# Reading the interface of a minibinder against a FimD/PapC C-terminal domain

Target sequence: MYGNEGSQTHWGEMSGSVIYLDGSLFPSNRINDAFIVVDTQGYADVPVRYENQLVGYTNQQGRLLIPWVTSHYPAKVEIDPLALPPDVDISGVETRLAVKEGSGTLASFAIKKVRSANIALRNSSGEALRVGTWITDETSGNTTISGYDGLVYFAHLGIHNRLSFTQEDGRRCHVQFSLPEQQFMPARIGPLTCQSDNQG

Starting minibinder: SLRLRFLRHRKFLEEKYDLDDEDDEDVIQEAKIEAIQFALNYIKSEEDLEELVEIFDDLKDFFDENIVEIFESAIEFMKEKFENQ

Predicted starting complex, target first:
């Protein structure tokens, strides 16, 4: 298991066949001389299936090597999206790849972080909004309703955000907040109290 | 899909609130409501709305009646929104 001395020079000379290198790679034999690297964009612990068989979980860099795949034949590689956080968009969970004998390919799954938050909102009297109050994200135009305790969830937020809603007395209200750039899960913001501007 | 996104969010909430079968019924109800609020954020078409209706129909027997009324009203509002396009 010491291969390093030969690797920088000769790619694992003693073992001979699999070689290639010190680095990291590649394995090969005449029939199963192909591999796939799965890339989940840095998301770890994502289950990966090859031809419907669980073959492993992505590592801390979001990568998994599938060694010894059948070359020249399209194979299904898929990930289990239930292992991903709720604040990501996933454009596809399976792909089919054919790999040439003696080579490897990257199966990259497009996973993109969505900036999101749960926001607790209060009206101008400091009370939690009624369940079912419509709130608008003024930047995107997205709308949703409030739940218990004035909680509302928005996805696709920016770093600086402005929400608005109509209070029970008909007056408009808005709140503003900022989000951190880094988070693994939806941020929790608030409580934010309505800044009534059309007061009358 | 919208159902998959709903399930991911529900799983996240169950972990966030440390839920299991023995938890307070009110806490479980709040988590389910948050999951539906989450799903509303991803309705971009009539097809997405139809999928939301299916999800809601699967779950409405587990919600309090006032919550069911609120979600039904929200679904009707979104149907009108698409009809006015």
């Amino acid at each position: 298991m010491y291969g390093n001395e030969g690797s920088q020079t000769h790619w694992g000379e003693m073992s001979g066949s699999v070689i290639y290198l010190d680095g990291s790679l590649f394995p090969s034999n005449r029939i199963n001389d192909a591999f796939i690297v799965v890339d989940t964009q840095g998301y770890a612990d994502v289950p990966v299936r090859y031809e419907n068989q669980l073959v492993g979980y992505t590592n801390q860099q979001g990568r998994l090597l599938i060694p010894w795949v059948t070359s020249h034949y399209p194979a299904k590689v898929e990930i289990d999206p239930l292992a991903l956080p709720p604040d990501v968009d996933i454009s596809g969970v399976e792909t089919r790849l054919a790999v040439k004998e003696g080579s490897g390919t990257l199966a990259s799954f497009a996973i993109k972080k969505v900036r999101s938050a749960n926001i607790a909102l209060r009206n101008s009297s400091g009370e939690a909004l009624r369940v079912g109050t419509w709130i608008t994200d003024e930047t995107s135009g997205n709308t949703t309703i409030s739940g218990y305790d004035g909680l509302v969830y928005f996805a696709h937020l920016g770093i600086h955000n402005r929400l608005s809603f109509t209070q029970e007395d008909g007056r408009r209200c808005h709140v503003q907040f900022s989000l951190p750039e880094q988070q693994f899960m939806p941020a929790r913001i608030g409580p934010l109290t309505c800044q009534s501007d059309n007061q009358g | 899909s919208l159902r998959l996104r709903f399930l991911r969010h529900r799983k996240f909430l169950e972990e966030k609130y440390d839920l299991d079968d023995e938890d307070d019924e009110d806490v479980i109800q709040e988590a389910k409501i948050e999951a539906i609020q989450f799903a509303l954020n991803y309705i971009k078409s009539e097809e997405d709305l139809e999928e939301l209706v299916e999800i809601f129909d699967d779950l409405k027997d587990f919600f309090d009646e006032n919550i069911v009324e609120i979600f039904e009203s929200a679904i009707e509002f979104m149907k009108e929104k698409f009809e006015n396009q």

The target is a FimD/PapC C-terminal domain-containing protein from Symbiopectobacterium, and the 85-residue binder meets it with three helices. Helix 1 lies along the target's Pro81 to Ile90 stretch, helix 2 crosses the strands carrying target Ile145, Tyr148 and Tyr153, and helix 4 covers a hydrophobic patch formed by target Val131, Trp134 and Ile145.

All structures and binding effects here are computed, and none is measured. Each mutant carries one binder mutation and is compared with the parent sequence, meaning the best design up to that point.

## Helix 2 on the central strands

The p.Leu40Met mutant shows better predicted binding. Binder Leu40, in helix 2, rests against target Ile145, while methionine keeps that contact and also reaches target Trp134. A longer, unbranched hydrophobic side chain plausibly adapts better to this patch. The mutation is carried forward into the parent sequence.

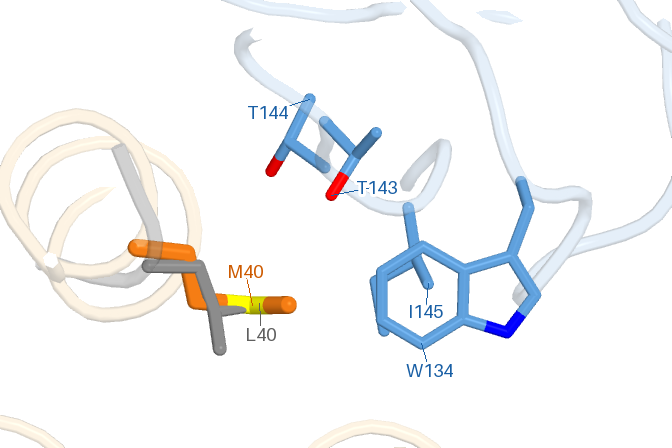
Binder p.Leu40Met beside target Trp134 and Ile145, with the old side chain in gray, the new one in orange and target residues in blue. Dashes in these pictures mark polar contacts in a single prediction; the description keeps to bonds found in a majority of the models.

For p.Asn41Phe, the computed effect on binding is roughly neutral. Binder Asn41 hydrogen-bonds to the backbone of target Tyr153 and Ala155. Phenylalanine cannot make those bonds, but its ring lies against target Asn142, Thr144, Tyr153, Phe154 and Ala155. Nearby contacts shift too, with binder Met40 leaving target Trp134 and binder Phe71 leaving target Ile145. The broader packing may simply offset these losses, and Asn41 stays.

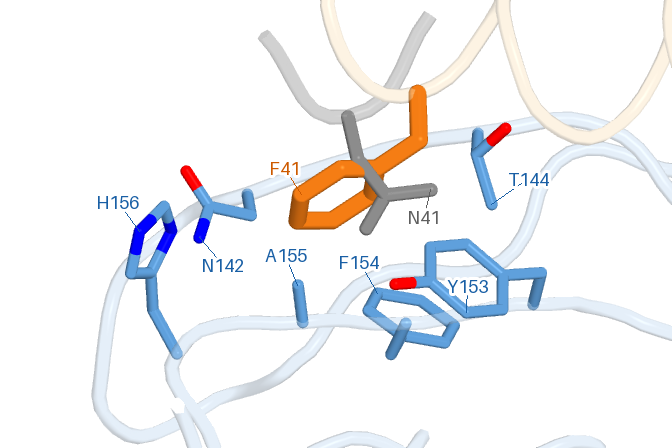
Binder p.Asn41Phe with target Asn142, Thr144 and Tyr153 through His156.

## Helix 4 over Trp134 and Ile145 of the target

When p.Ala74Asp is evaluated, it hurts predicted binding severely. Binder Ala74 tucks its methyl group against target Trp134 and Ile145. The mutant cannot be placed reliably on the target, so there are no new contacts to interpret. The likely problem is that aspartate brings extra bulk and a charge into a snug nonpolar site, where it would shed water with little in return. Ala74 is kept.

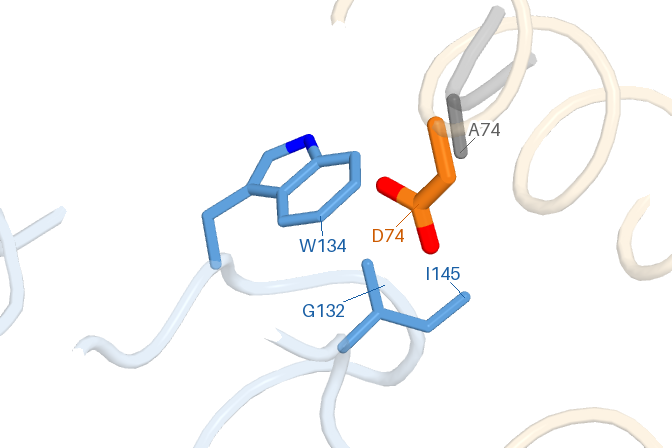
Binder p.Ala74Asp, laid onto the parent's pose, with target Gly132, Trp134 and Ile145.

Set against the parent sequence, p.Phe71Val is predicted to bind less well. Binder Phe71, about a helical turn from Ala74, reaches target Ile145, whereas valine makes no consistent target contact. Hydrophobicity alone seems insufficient if the side chain cannot span the gap, and valine's branching is also less suited to a helix. The mutation is dropped.

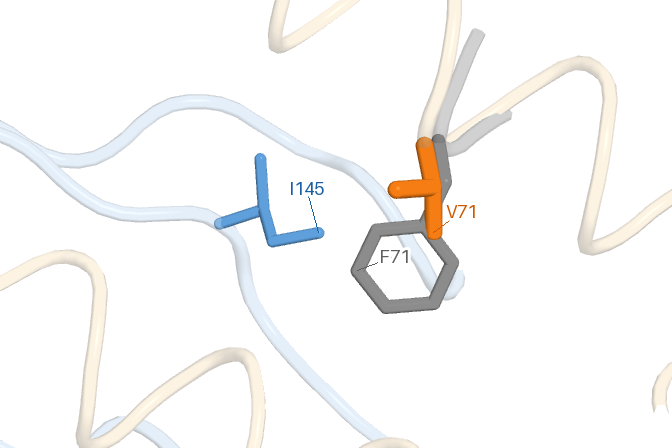
Binder p.Phe71Val and target Ile145.

## Helix 1 along the target's Pro81 to Ile90 stretch

Judged against the parent sequence, p.Arg5Lys confers essentially no change in modelled binding. Binder Arg5 forms a salt bridge with target Asp89, which lysine only grazes. Either the close ion pair contributes little, as is common for exposed salt bridges, or a positive charge nearby is enough. The parent keeps Arg5.

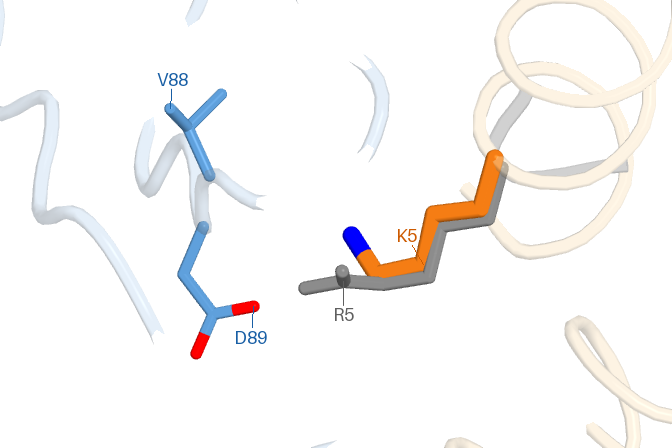
Binder p.Arg5Lys with target Val88 and Asp89.

The p.Arg8Met mutant shows about the same predicted binding as its parent. Binder Arg8 leans on target Pro81 and Leu82 and hydrogen-bonds to the backbone of target Pro85 and Val88. Methionine instead makes nonpolar contacts with target Leu82 and Ile90. This looks like an even trade between polar anchoring and hydrophobic packing, and Arg8 remains.

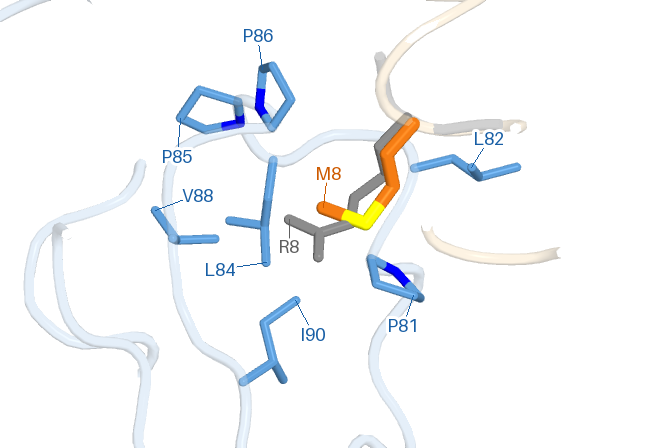
Binder p.Arg8Met among target Pro81, Leu82, Pro85, Val88 and Ile90.

## Around target Asp149 and Thr143

The computed effect of p.Glu30Arg on binding is favorable. Binder Glu30, in helix 2, lies against target Tyr148, and in the starting model it sits close to the like charge of target Asp149. Arginine preserves the tyrosine contact and forms a salt bridge with that aspartate. Turning a repulsion into an attraction is the most likely source of the gain.

Elsewhere, binder Ile67 picks up target Val131, while binder Met40 and Asn41 lose their packing against target Trp134 and Ala155, respectively. Met40's reach to the tryptophan is therefore not a fixed feature of the interface. Arg30 joins Met40 in the parent sequence.

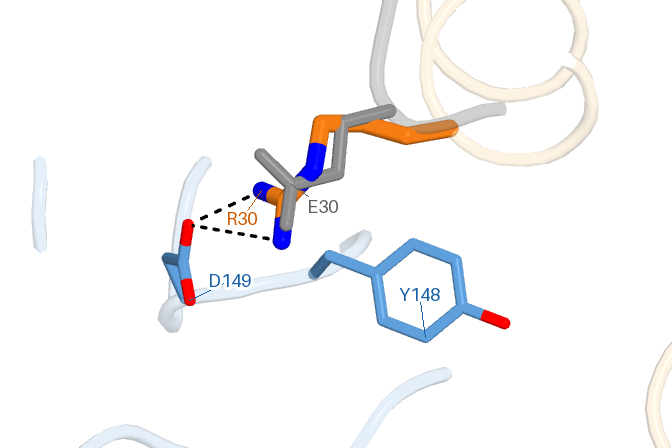
Binder p.Glu30Arg with target Tyr148 and Asp149.

On evaluation, p.Lys81Arg neither helps nor hurts predicted binding appreciably. Binder Lys81, near the end of helix 4, just brushes target Thr143, and arginine forms a hydrogen bond to it. A peripheral bond probably gains little when water can satisfy both partners. Lys81 is retained.

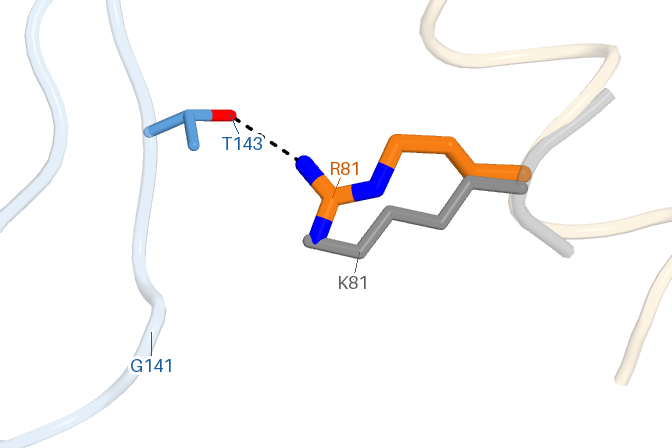
Binder p.Lys81Arg with target Gly141 and Thr143.

## Beside the target's Pro86 loop

Compared with the parent sequence, p.Phe38Leu is inferior in predicted binding. Binder Phe38, in helix 2, touches both Pro86 and Tyr153 of the target. Leucine holds only Tyr153, and binder Ile67 also loses target Val131. One reading is that leucine gives up some of the ring's packing without offering any polar interaction in exchange. The mutation is not kept.

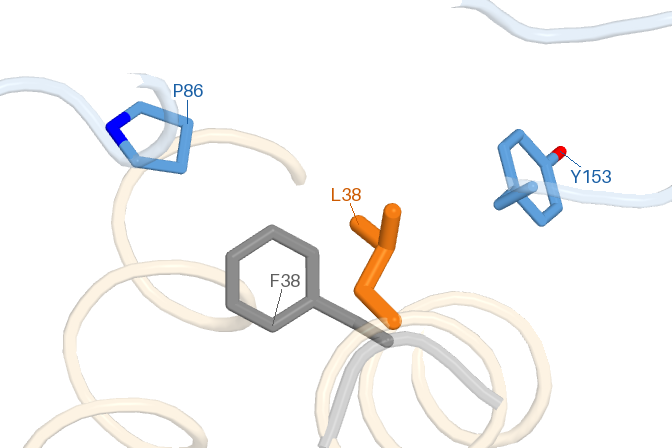
Binder p.Phe38Leu with target Pro86 and Tyr153.

Relative to the parent sequence, p.Arg5Pro confers diminished binding in the model. In this parent, binder Arg5 pairs with target Asp89 and hydrogen-bonds to the backbone of target Val88. Proline has no stable target contact, and new contacts from binder Tyr42 to target Asp89 and binder Asn41 to target Ala155 do not make up the difference.

Since lysine is tolerated with hardly any contact, the missing salt bridge is unlikely to be the whole story. Proline also removes the positive charge and lacks a backbone amide hydrogen, so it may distort the start of helix 1. Arg5 stays.

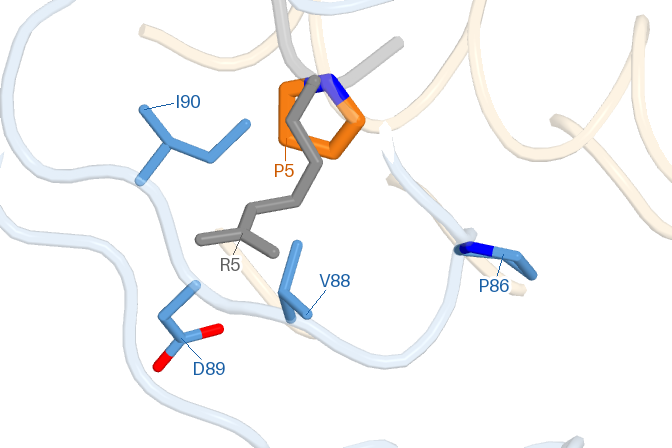
Binder p.Arg5Pro with target Pro86, Val88, Asp89 and Ile90.

## Nonpolar contacts at target Ile145 and Pro81

The p.Phe71Met mutant shows poorer predicted binding. Where the ring of binder Phe71 sits against target Ile145, methionine makes only glancing contact. Binder Asn41 regains its packing against target Ala155, but that does not rescue the mutant. Together with the valine result, this suggests that the helix 4 position needs the bulk and shape of a ring, so Phe71 remains.

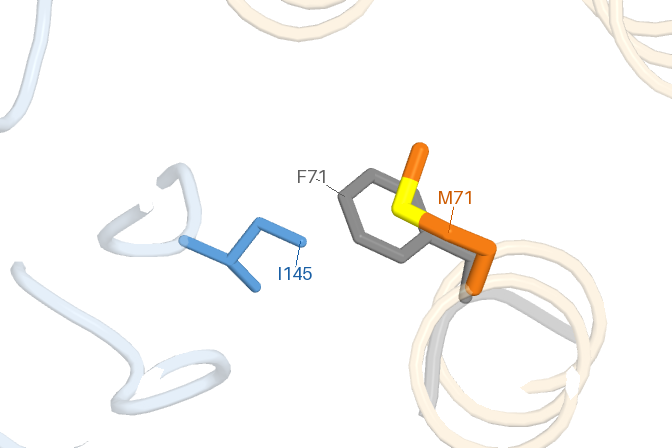
Binder p.Phe71Met and target Ile145.

For p.Leu4Tyr, the predicted effect on binding is close to nil. Binder Leu4, early in helix 1, scarcely reaches target Pro81. Tyrosine makes fuller contact with the proline, but binder Arg8 loses its hydrogen bond to the backbone of target Pro85. The two changes may cancel, and Leu4 is kept.

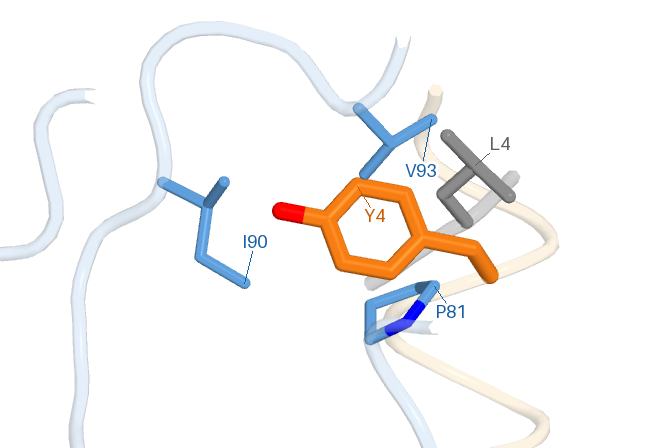
Binder p.Leu4Tyr with target Pro81, Ile90 and Val93.

## Helix 2 against the target's tyrosines

When p.Phe38His is evaluated, it helps predicted binding. Histidine keeps the contact that binder Phe38 makes with target Tyr153, gives up target Pro86 and adds a hydrogen bond to target Asn118. Helix 1 also engages more fully: binder Leu7 meets target Leu82, binder His9 hydrogen-bonds to the backbone of target Pro86, and binder Phe12 meets target Pro186.

Leucine and histidine both lose the Pro86 contact yet have opposite outcomes, so that loss alone cannot decide the matter. A polar group near target Asn118 seems to suit this spot, though the helix 1 adjustments may contribute. His38 enters the parent sequence.

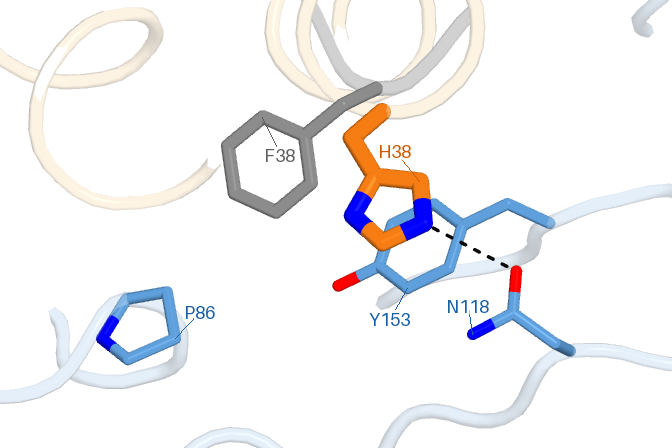
Binder p.Phe38His with target Pro86, Asn118 and Tyr153.

Set against this new parent, p.Ile33Thr is practically indistinguishable in computed binding. Binder Ile33 and its threonine replacement both lie against target Tyr148. A smaller, more polar side chain with similar branching apparently serves as well here. Ile33 stays.

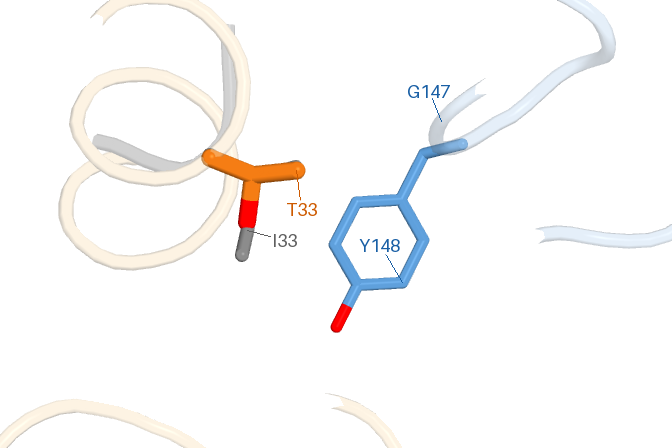
Binder p.Ile33Thr with target Gly147 and Tyr148.

Judged against the parent sequence, p.His38Ser confers no clear change in predicted binding. Serine still touches target Tyr153 but loses histidine's bond to target Asn118, which binder Glu34 now engages instead. New hydrogen bonds also link binder Tyr17 to target Arg188 and the backbone of binder Gln37 to target Thr144. Meanwhile, binder Arg5 and His9 lose their bonds to the backbone of target Pro86, and binder Arg8 leaves target Leu84.

A ring thus appears unnecessary at binder position 38, perhaps because a small polar residue lets its neighbors take over the hydrogen bonding. His38 is retained.

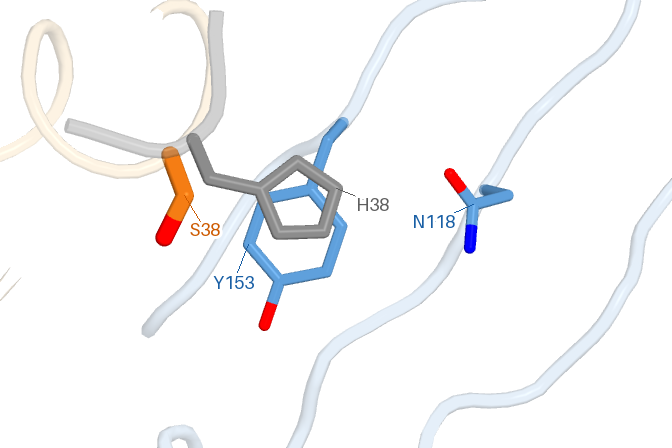
Binder p.His38Ser with target Asn118 and Tyr153.

## The whole interface

The best design overall combines p.Glu30Arg, p.Phe38His and p.Leu40Met. It is predicted to bind far better than the starting design, and its interface is modelled with confidence.

Final minibinder: SLRLRFLRHRKFLEEKYDLDDEDDEDVIQRAKIEAIQHAMNYIKSEEDLEELVEIFDDLKDFFDENIVEIFESAIEFMKEKFENQ

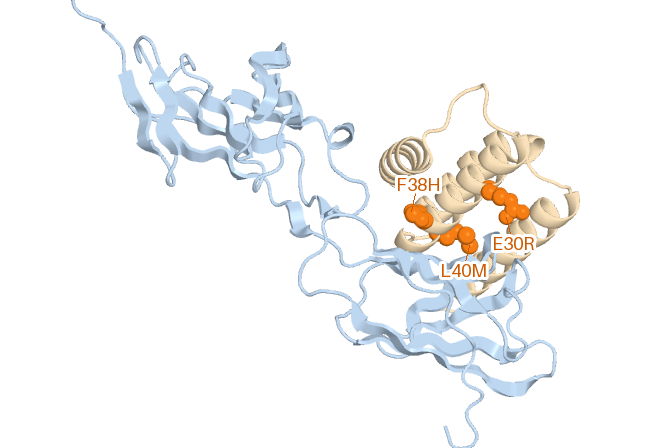
The final complex, with the target in pale blue, the binder in pale orange and the mutated binder side chains Arg30, His38 and Met40 as orange spheres.

The predictions favor a closely fitted hydrophobic cover over target Trp134 and Ile145, with flexible methionine at binder position 40, phenylalanine at 71 and small alanine at 74. Along helix 2, they favor a positive residue at 30, facing target Asp149, and a polar one at 38, histidine or serine, near target Asn118 and Tyr153.

Binder Arg8, Gln37 and Asn41 supply hydrogen bonds to the target backbone, although Gln37 is untested and the other two each tolerate a hydrophobic replacement. Binder positions 4, 33 and 81 accept the substitutions tried without a predicted gain, as does position 5 with lysine.

Above all, the predictions disfavor aspartate at binder position 74. They also argue against replacing the ring at 71 with valine or methionine, putting leucine at 38, or introducing proline into helix 1 at position 5.